# Editing a minibinder against a phage head-tail adaptor

The starting design is a 90-residue helical minibinder that lays its first two helices against a phage head-tail adaptor.

Target: MNPGMLKHRIAFLQKSETVRDELGGKMPAMYSEAFKLWAAKSERPVSRRELMGEHANYVPVFFTVRRCSGAKRPDVTMRIRCKNLIYELLNISDLDNGYLEIETKLVKPL

Starting design: MSKEEKELKKLINKVLDILYDMMNELEEDSVLAFLSKHGEKMQAGDLSDKELEEFKKIVKKEPEVYKKYEKKFKELKKLMKKVRKLKKKQ

Backbone model:
């Protein structure tokens, strides 16, 4: 698959350490920006068999990025922020042409 | 795919690796402007020396990024010469 122009600026968010309040209650998971990459963004349906399986209730959003050297490595435990929307990473595939394809789903609008 | 086509693809990928490493550290607006004008040529390995100098000027506006990647511009120029030679054999 030929990735389109990488014209979207996306931020990769990394989960922070668990924080507890003064009463010992857990705070919600906190994410902070680790790095940004240029990406192509597309929405494409998976096959019907895949939709009836683990992905039946959503349309995945795919981000394609160029594989970077150094510390800017996507990890499935991260989230992606694109504009005002947050995405959970489901899978990262190496396309063998220097690009990574990242399958995501929308977590929730804020 | 021929040996020459495989080598061409490999060289273009090396060029893109260098360019995207820098673009991921540069200001968003400068990169968007460059990609809008030259993105298709960049992806195809068709950037001219003039377009490479334009990119170099963008990087020089951010001295810390330029300092980190200044040696890469010599490598980039060498890679592009090889790409252009292989394309002419086609």

On binder helix 1, N13, L16, D17 and Y20 gather around target R66, D21 hydrogen-bonds to target S69, and N24 reaches target R9, L37, W38 and K72. On helix 2, V31 and L32 rest against target W38, and L35 touches target M5.

All structures are computed, and each effect comes from comparing predicted interfaces rather than from measurement. Every variant is made from the incumbent, the best design so far, and compared with it. Residues are the binder's unless marked as the target's.

## 1. L32I

Q: Is L32I predicted to help, hurt or be neutral?

A: Neutral, so the starting design stays. Isoleucine keeps this helix 2 position against target W38 but loses target K7, suggesting that the K7 contact contributes little.

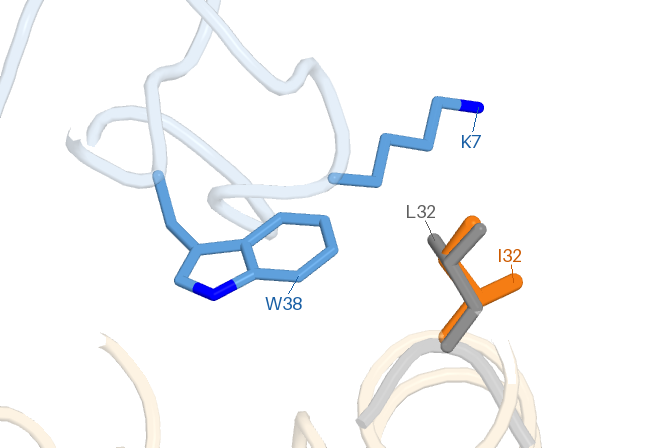
L32I beside target K7 and W38, with the old side chain gray, the new one orange and target residues blue. Each close-up shows one of several predicted models, with close polar atoms joined by dashes; some don't hold up in repeat predictions, and the text doesn't count them.

## 2. D17T

Q: If D17T is made, would you expect a stronger or weaker binder?

A: Stronger, by prediction, and D17T is carried forward. A salt bridge from helix 1 to target R66 becomes a hydrogen bond. The charge pair appears dispensable, though the contacts do not explain why threonine does better.

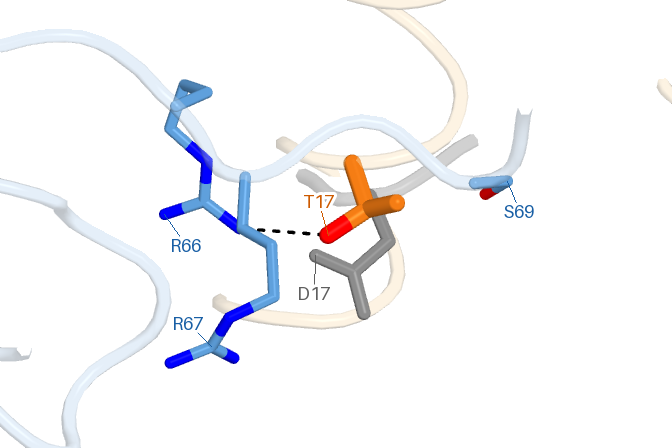
D17T with target R66, R67 and S69.

## 3. D21E

Q: Weaker or stronger in the model: the binder with D21E?

A: Neither, and D21 stays. Glutamate keeps the hydrogen bonds to the backbone and side chain of target S69, so this loop seems to accept a carboxylate of either length. New contacts from Y20 to target L6 and Q43 to target M5 bring no net gain.

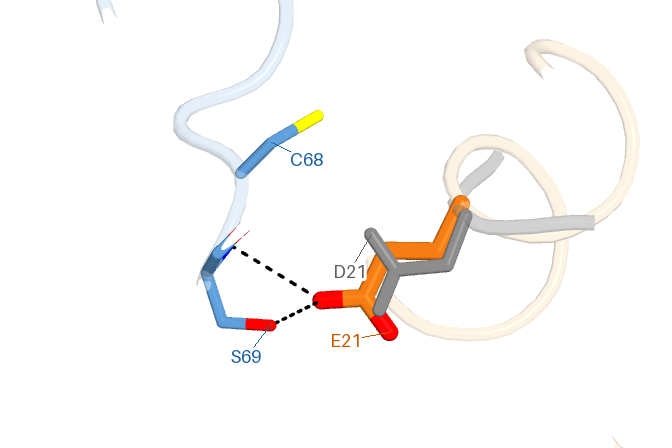
D21E with target C68 and S69.

## 4. N13E

Q: Predict the direction in which N13E shifts affinity.

A: Downward; predicted affinity drops. This helix 1 position keeps its backbone hydrogen bond to target R66, but the side chain gives up its own and lies against target N97. The shorter amide probably meets the arginine better, despite glutamate's complementary charge.

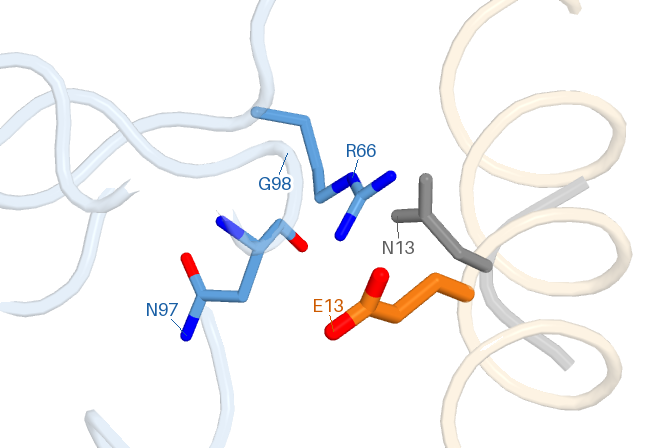
N13E with target R66, N97 and G98.

## 5. D21I+L32V

Q: Is the D21I+L32V variant a stronger or weaker binder than the incumbent?

A: Far weaker, as modelled. Nonpolar I21 loses the hydrogen bonds to target S69, V32 loses target K7, and N24 loses its bond to target K72. Since L32I sheds the same K7 contact harmlessly, D21I is the likelier cause, though it is not isolated.

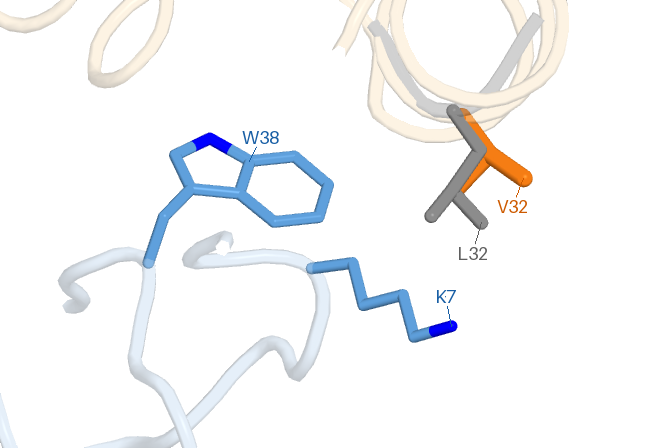
The L32V edit with target K7 and W38.

## 6. L26D

Q: Rate the predicted effect of L26D: helps, hurts or neutral?

A: Hurts badly, and the binder can no longer be placed reliably. L26, in the loop after helix 1, only grazes target R9, so its contacts do not explain the loss. A charge here may unsettle the loop itself.

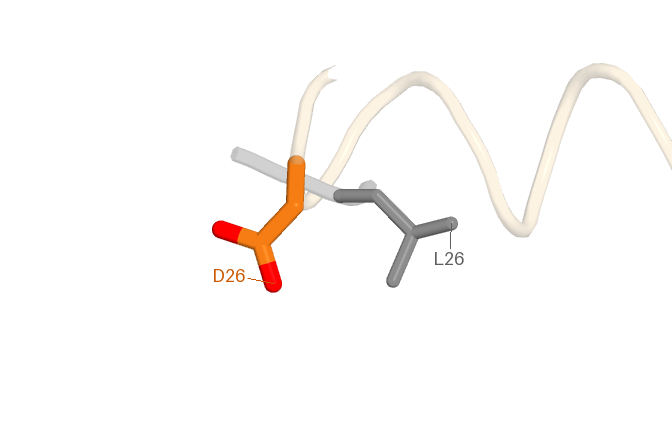
L26D, with no target residue near enough to draw.

## 7. V31F

Q: With V31F, would you call the result a stronger or weaker binder?

A: Weaker, by prediction. Both side chains lean on target W38 from helix 2, but E28 now loses that tryptophan, while N24 gains target C68 and L26 gains target R9. The larger ring may push the neighbouring loop into a poorer fit.

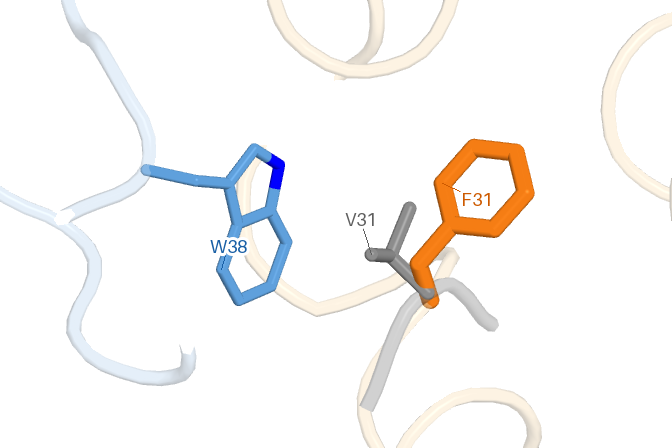
V31F with target W38.

## 8. L35R+M80Q

Q: Weaker or stronger: the binder with L35R+M80Q?

A: Stronger in the model, and both edits join the incumbent. R35 keeps leucine's contact with target M5, adds target W38 and hydrogen-bonds to the backbone of target L6, as suits a long side chain with a polar tip. Position 80, on helix 4, makes no lasting target contact either way. L35R is the likelier contributor, but the edits are not separated.

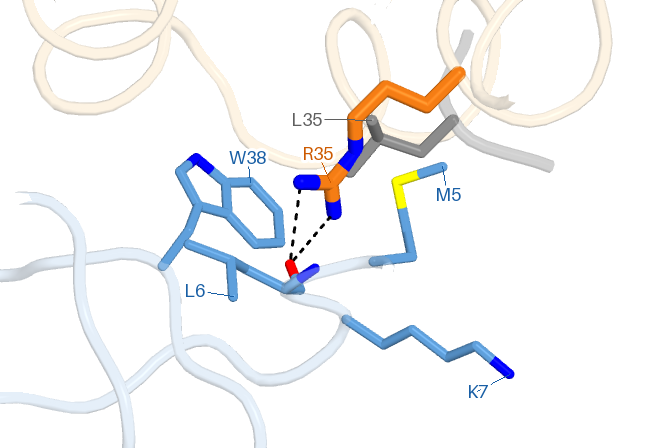
The L35R edit with target M5, L6, K7 and W38.

## 9. T17D+R35L

Q: Predict which way T17D+R35L moves affinity.

A: Downward; computed affinity falls, so T17 and R35 stay. The salt bridge to target R66 returns, position 35 touches only target M5, and Y20 loses target W38. Q80 is still present, so it does not account for the earlier gains on its own.

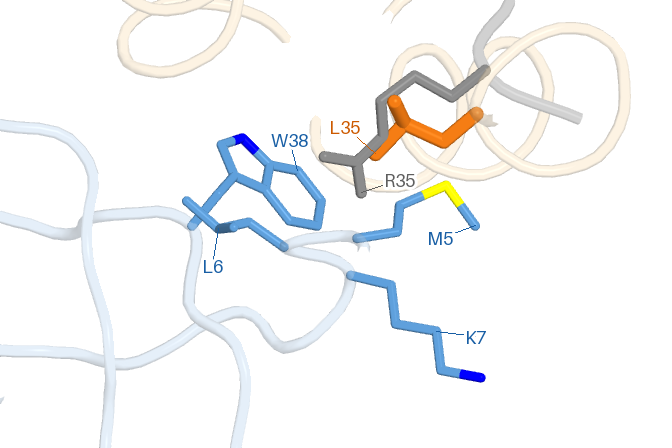
The R35L edit with target M5, L6, K7 and W38.

## 10. N24H

Q: In the prediction, does N24H help, hurt or make no difference?

A: It hurts greatly. Near the end of helix 1, histidine keeps most of asparagine's contacts and adds packing with target W38 and C68, but loses the side-chain hydrogen bond to target R9. Y20 also loses target W38, and R35 loses target M5. The ring may fit only at its neighbours' expense.

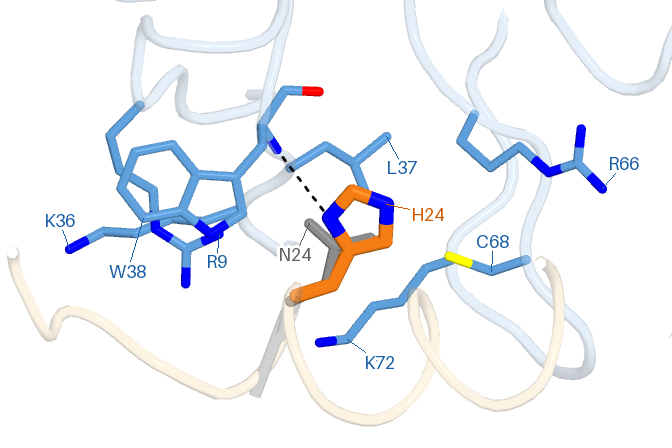
N24H with target R9, L37, W38, C68 and K72.

## 11. N24S

Q: If N24S is made, is the binder expected to be stronger or weaker?

A: Much weaker, as predicted. Serine gains a hydrogen bond to target K72, but its side chain misses target R9, L37 and the W38 backbone. Y20 and R35 lose packing too. With histidine also doing poorly, the site seems to need asparagine's particular reach and shape.

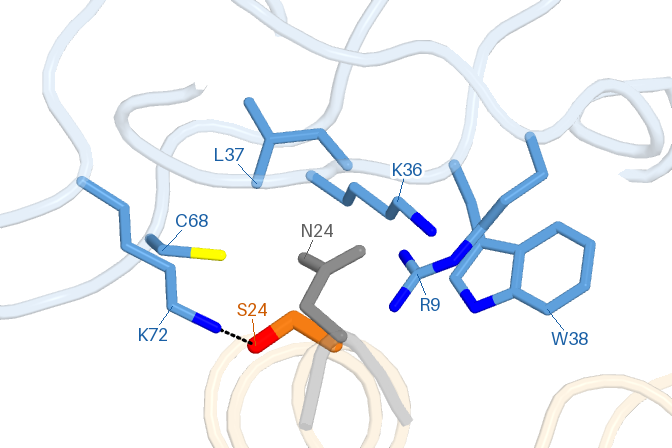
N24S with target R9, L37, W38 and K72.

## 12. D21Y+N24L

Q: Does the D21Y+N24L variant bind more strongly or more weakly than the incumbent?

A: Far more weakly in the model, which finds no dependable binding position. An aromatic ring replaces the carboxylate that holds target S69, and leucine's side chain cannot hydrogen-bond to the backbone of target W38. Either change, or both, could be responsible.

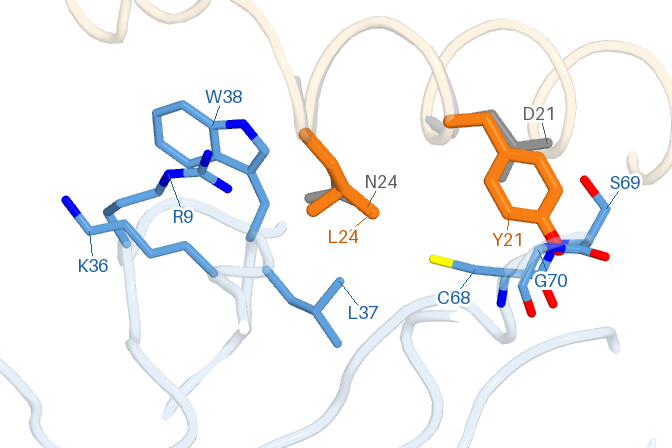
D21Y+N24L laid onto the earlier design's pose, with target R9, L37, W38 and S69.

## 13. Y20I

Q: Weaker or stronger: the binder carrying Y20I?

A: Stronger, by prediction, making it the new incumbent. Tyrosine lies against target L6, W38 and R66, whereas isoleucine lies against target P3 and R66. Nearby, L16 gains target R66, the L26 backbone bonds to target W38, and E27 forms a salt bridge with target R9. In exchange, E28 loses its packing and N24 its side-chain bond to target R9. The smaller residue may let helix 1 and its loop settle more favorably.

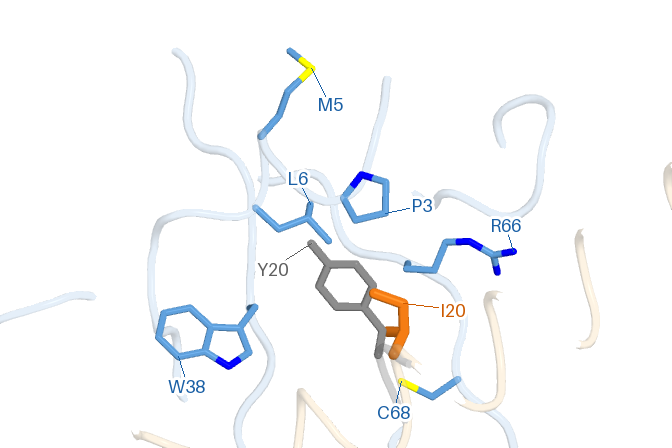
Y20I with target P3, L6, W38 and R66.

## 14. N24L+E27A

Q: Predict how N24L+E27A shifts affinity for the target.

A: Sharply downward in the prediction, with the binder's placement left uncertain. Leucine removes the amide that bonds to the backbone of target W38, and alanine removes the loop's salt bridges to target R9 and K36. The result fits the sensitivity of position 24, but the cost of E27A alone is unknown.

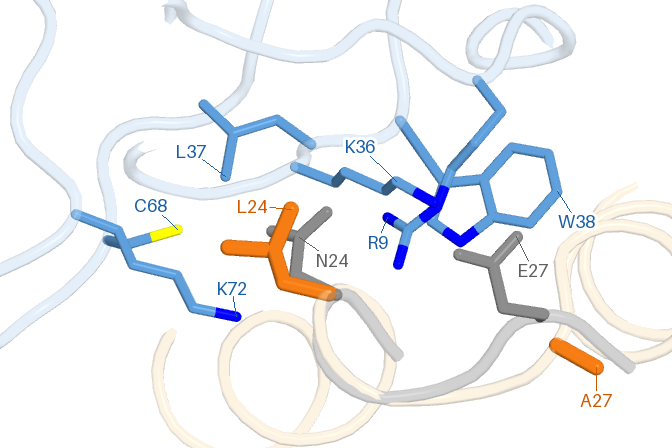
N24L+E27A laid onto the earlier design's pose, with target R9, K36, W38 and K72.

## 15. L26M

Q: Rate L26M as modelled: helps, hurts or neutral?

A: Neutral, and L26 stays. The hydrogen bond to target W38 comes from the loop's backbone and survives the swap. Set beside L26D, this suggests that a hydrophobic side chain here supports the binder's own structure.

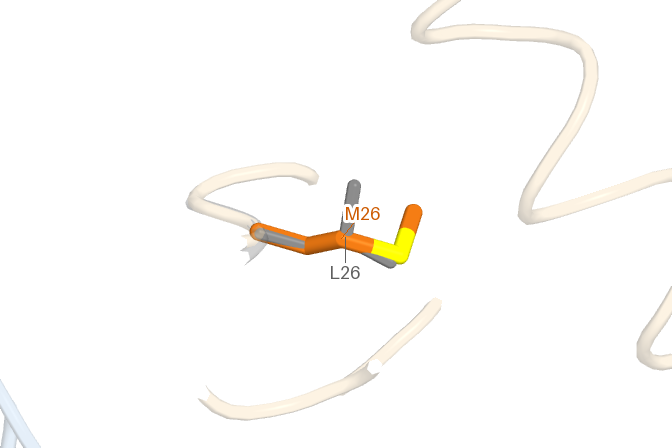
L26M, with no target residue near enough to draw.

## 16. D21T

Q: Is the D21T variant a stronger or weaker binder than the incumbent?

A: Far weaker, as computed. Threonine loses the hydrogen bonds to target S69 and only brushes target R66. The binder shifts, taking L16 and I20 off target R66 and breaking the N24 backbone bond to target R9. A short hydroxyl side chain apparently cannot replace the carboxylate.

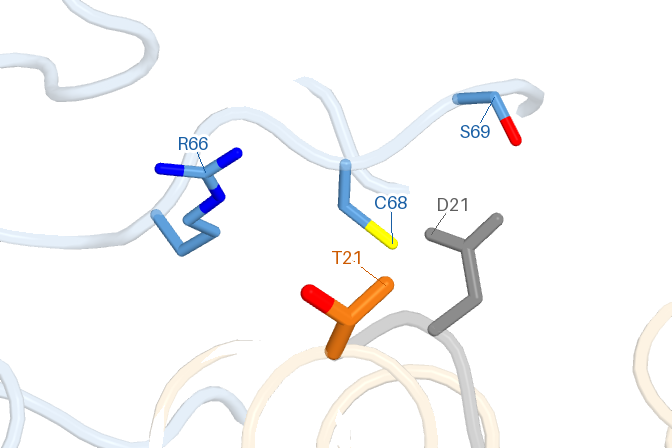
D21T with target R66, C68 and S69.

## What this target wants

The best design is D17T+Y20I+L35R+M80Q. It is predicted to bind far better than the start, and its interface is modelled with confidence.

Final design: MSKEEKELKKLINKVLTILIDMMNELEEDSVLAFRSKHGEKMQAGDLSDKELEEFKKIVKKEPEVYKKYEKKFKELKKLQKKVRKLKKKQ

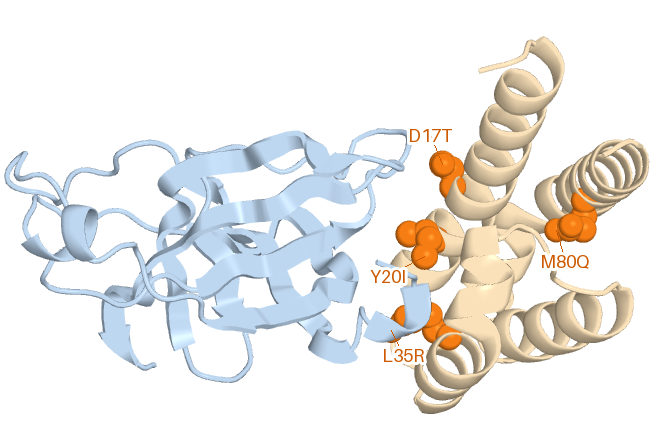
The final complex, target pale blue and binder pale orange, with side chains that differ from the start as orange spheres.

The predictions favor two polar anchors on helix 1: a carboxylate at 21, either aspartate or glutamate, for target S69, and asparagine at 24 for target L37 and the W38 backbone. Around target R66, they prefer neutral hydrogen-bonding residues at 13 and 17, and isoleucine over tyrosine at 20.

In the loop, they favor leucine or methionine at 26, while E27 pairs with target R9 and K36. On helix 2, leucine or isoleucine serves at 32, and R35 reaches target W38 and the backbone of target P3 and L6, although its benefit is never tested alone.

The predictions argue against replacing N24, removing the carboxylate at 21, putting aspartate at 26 or phenylalanine at 31, and adding acids at 13 or 17 merely because a target arginine is close.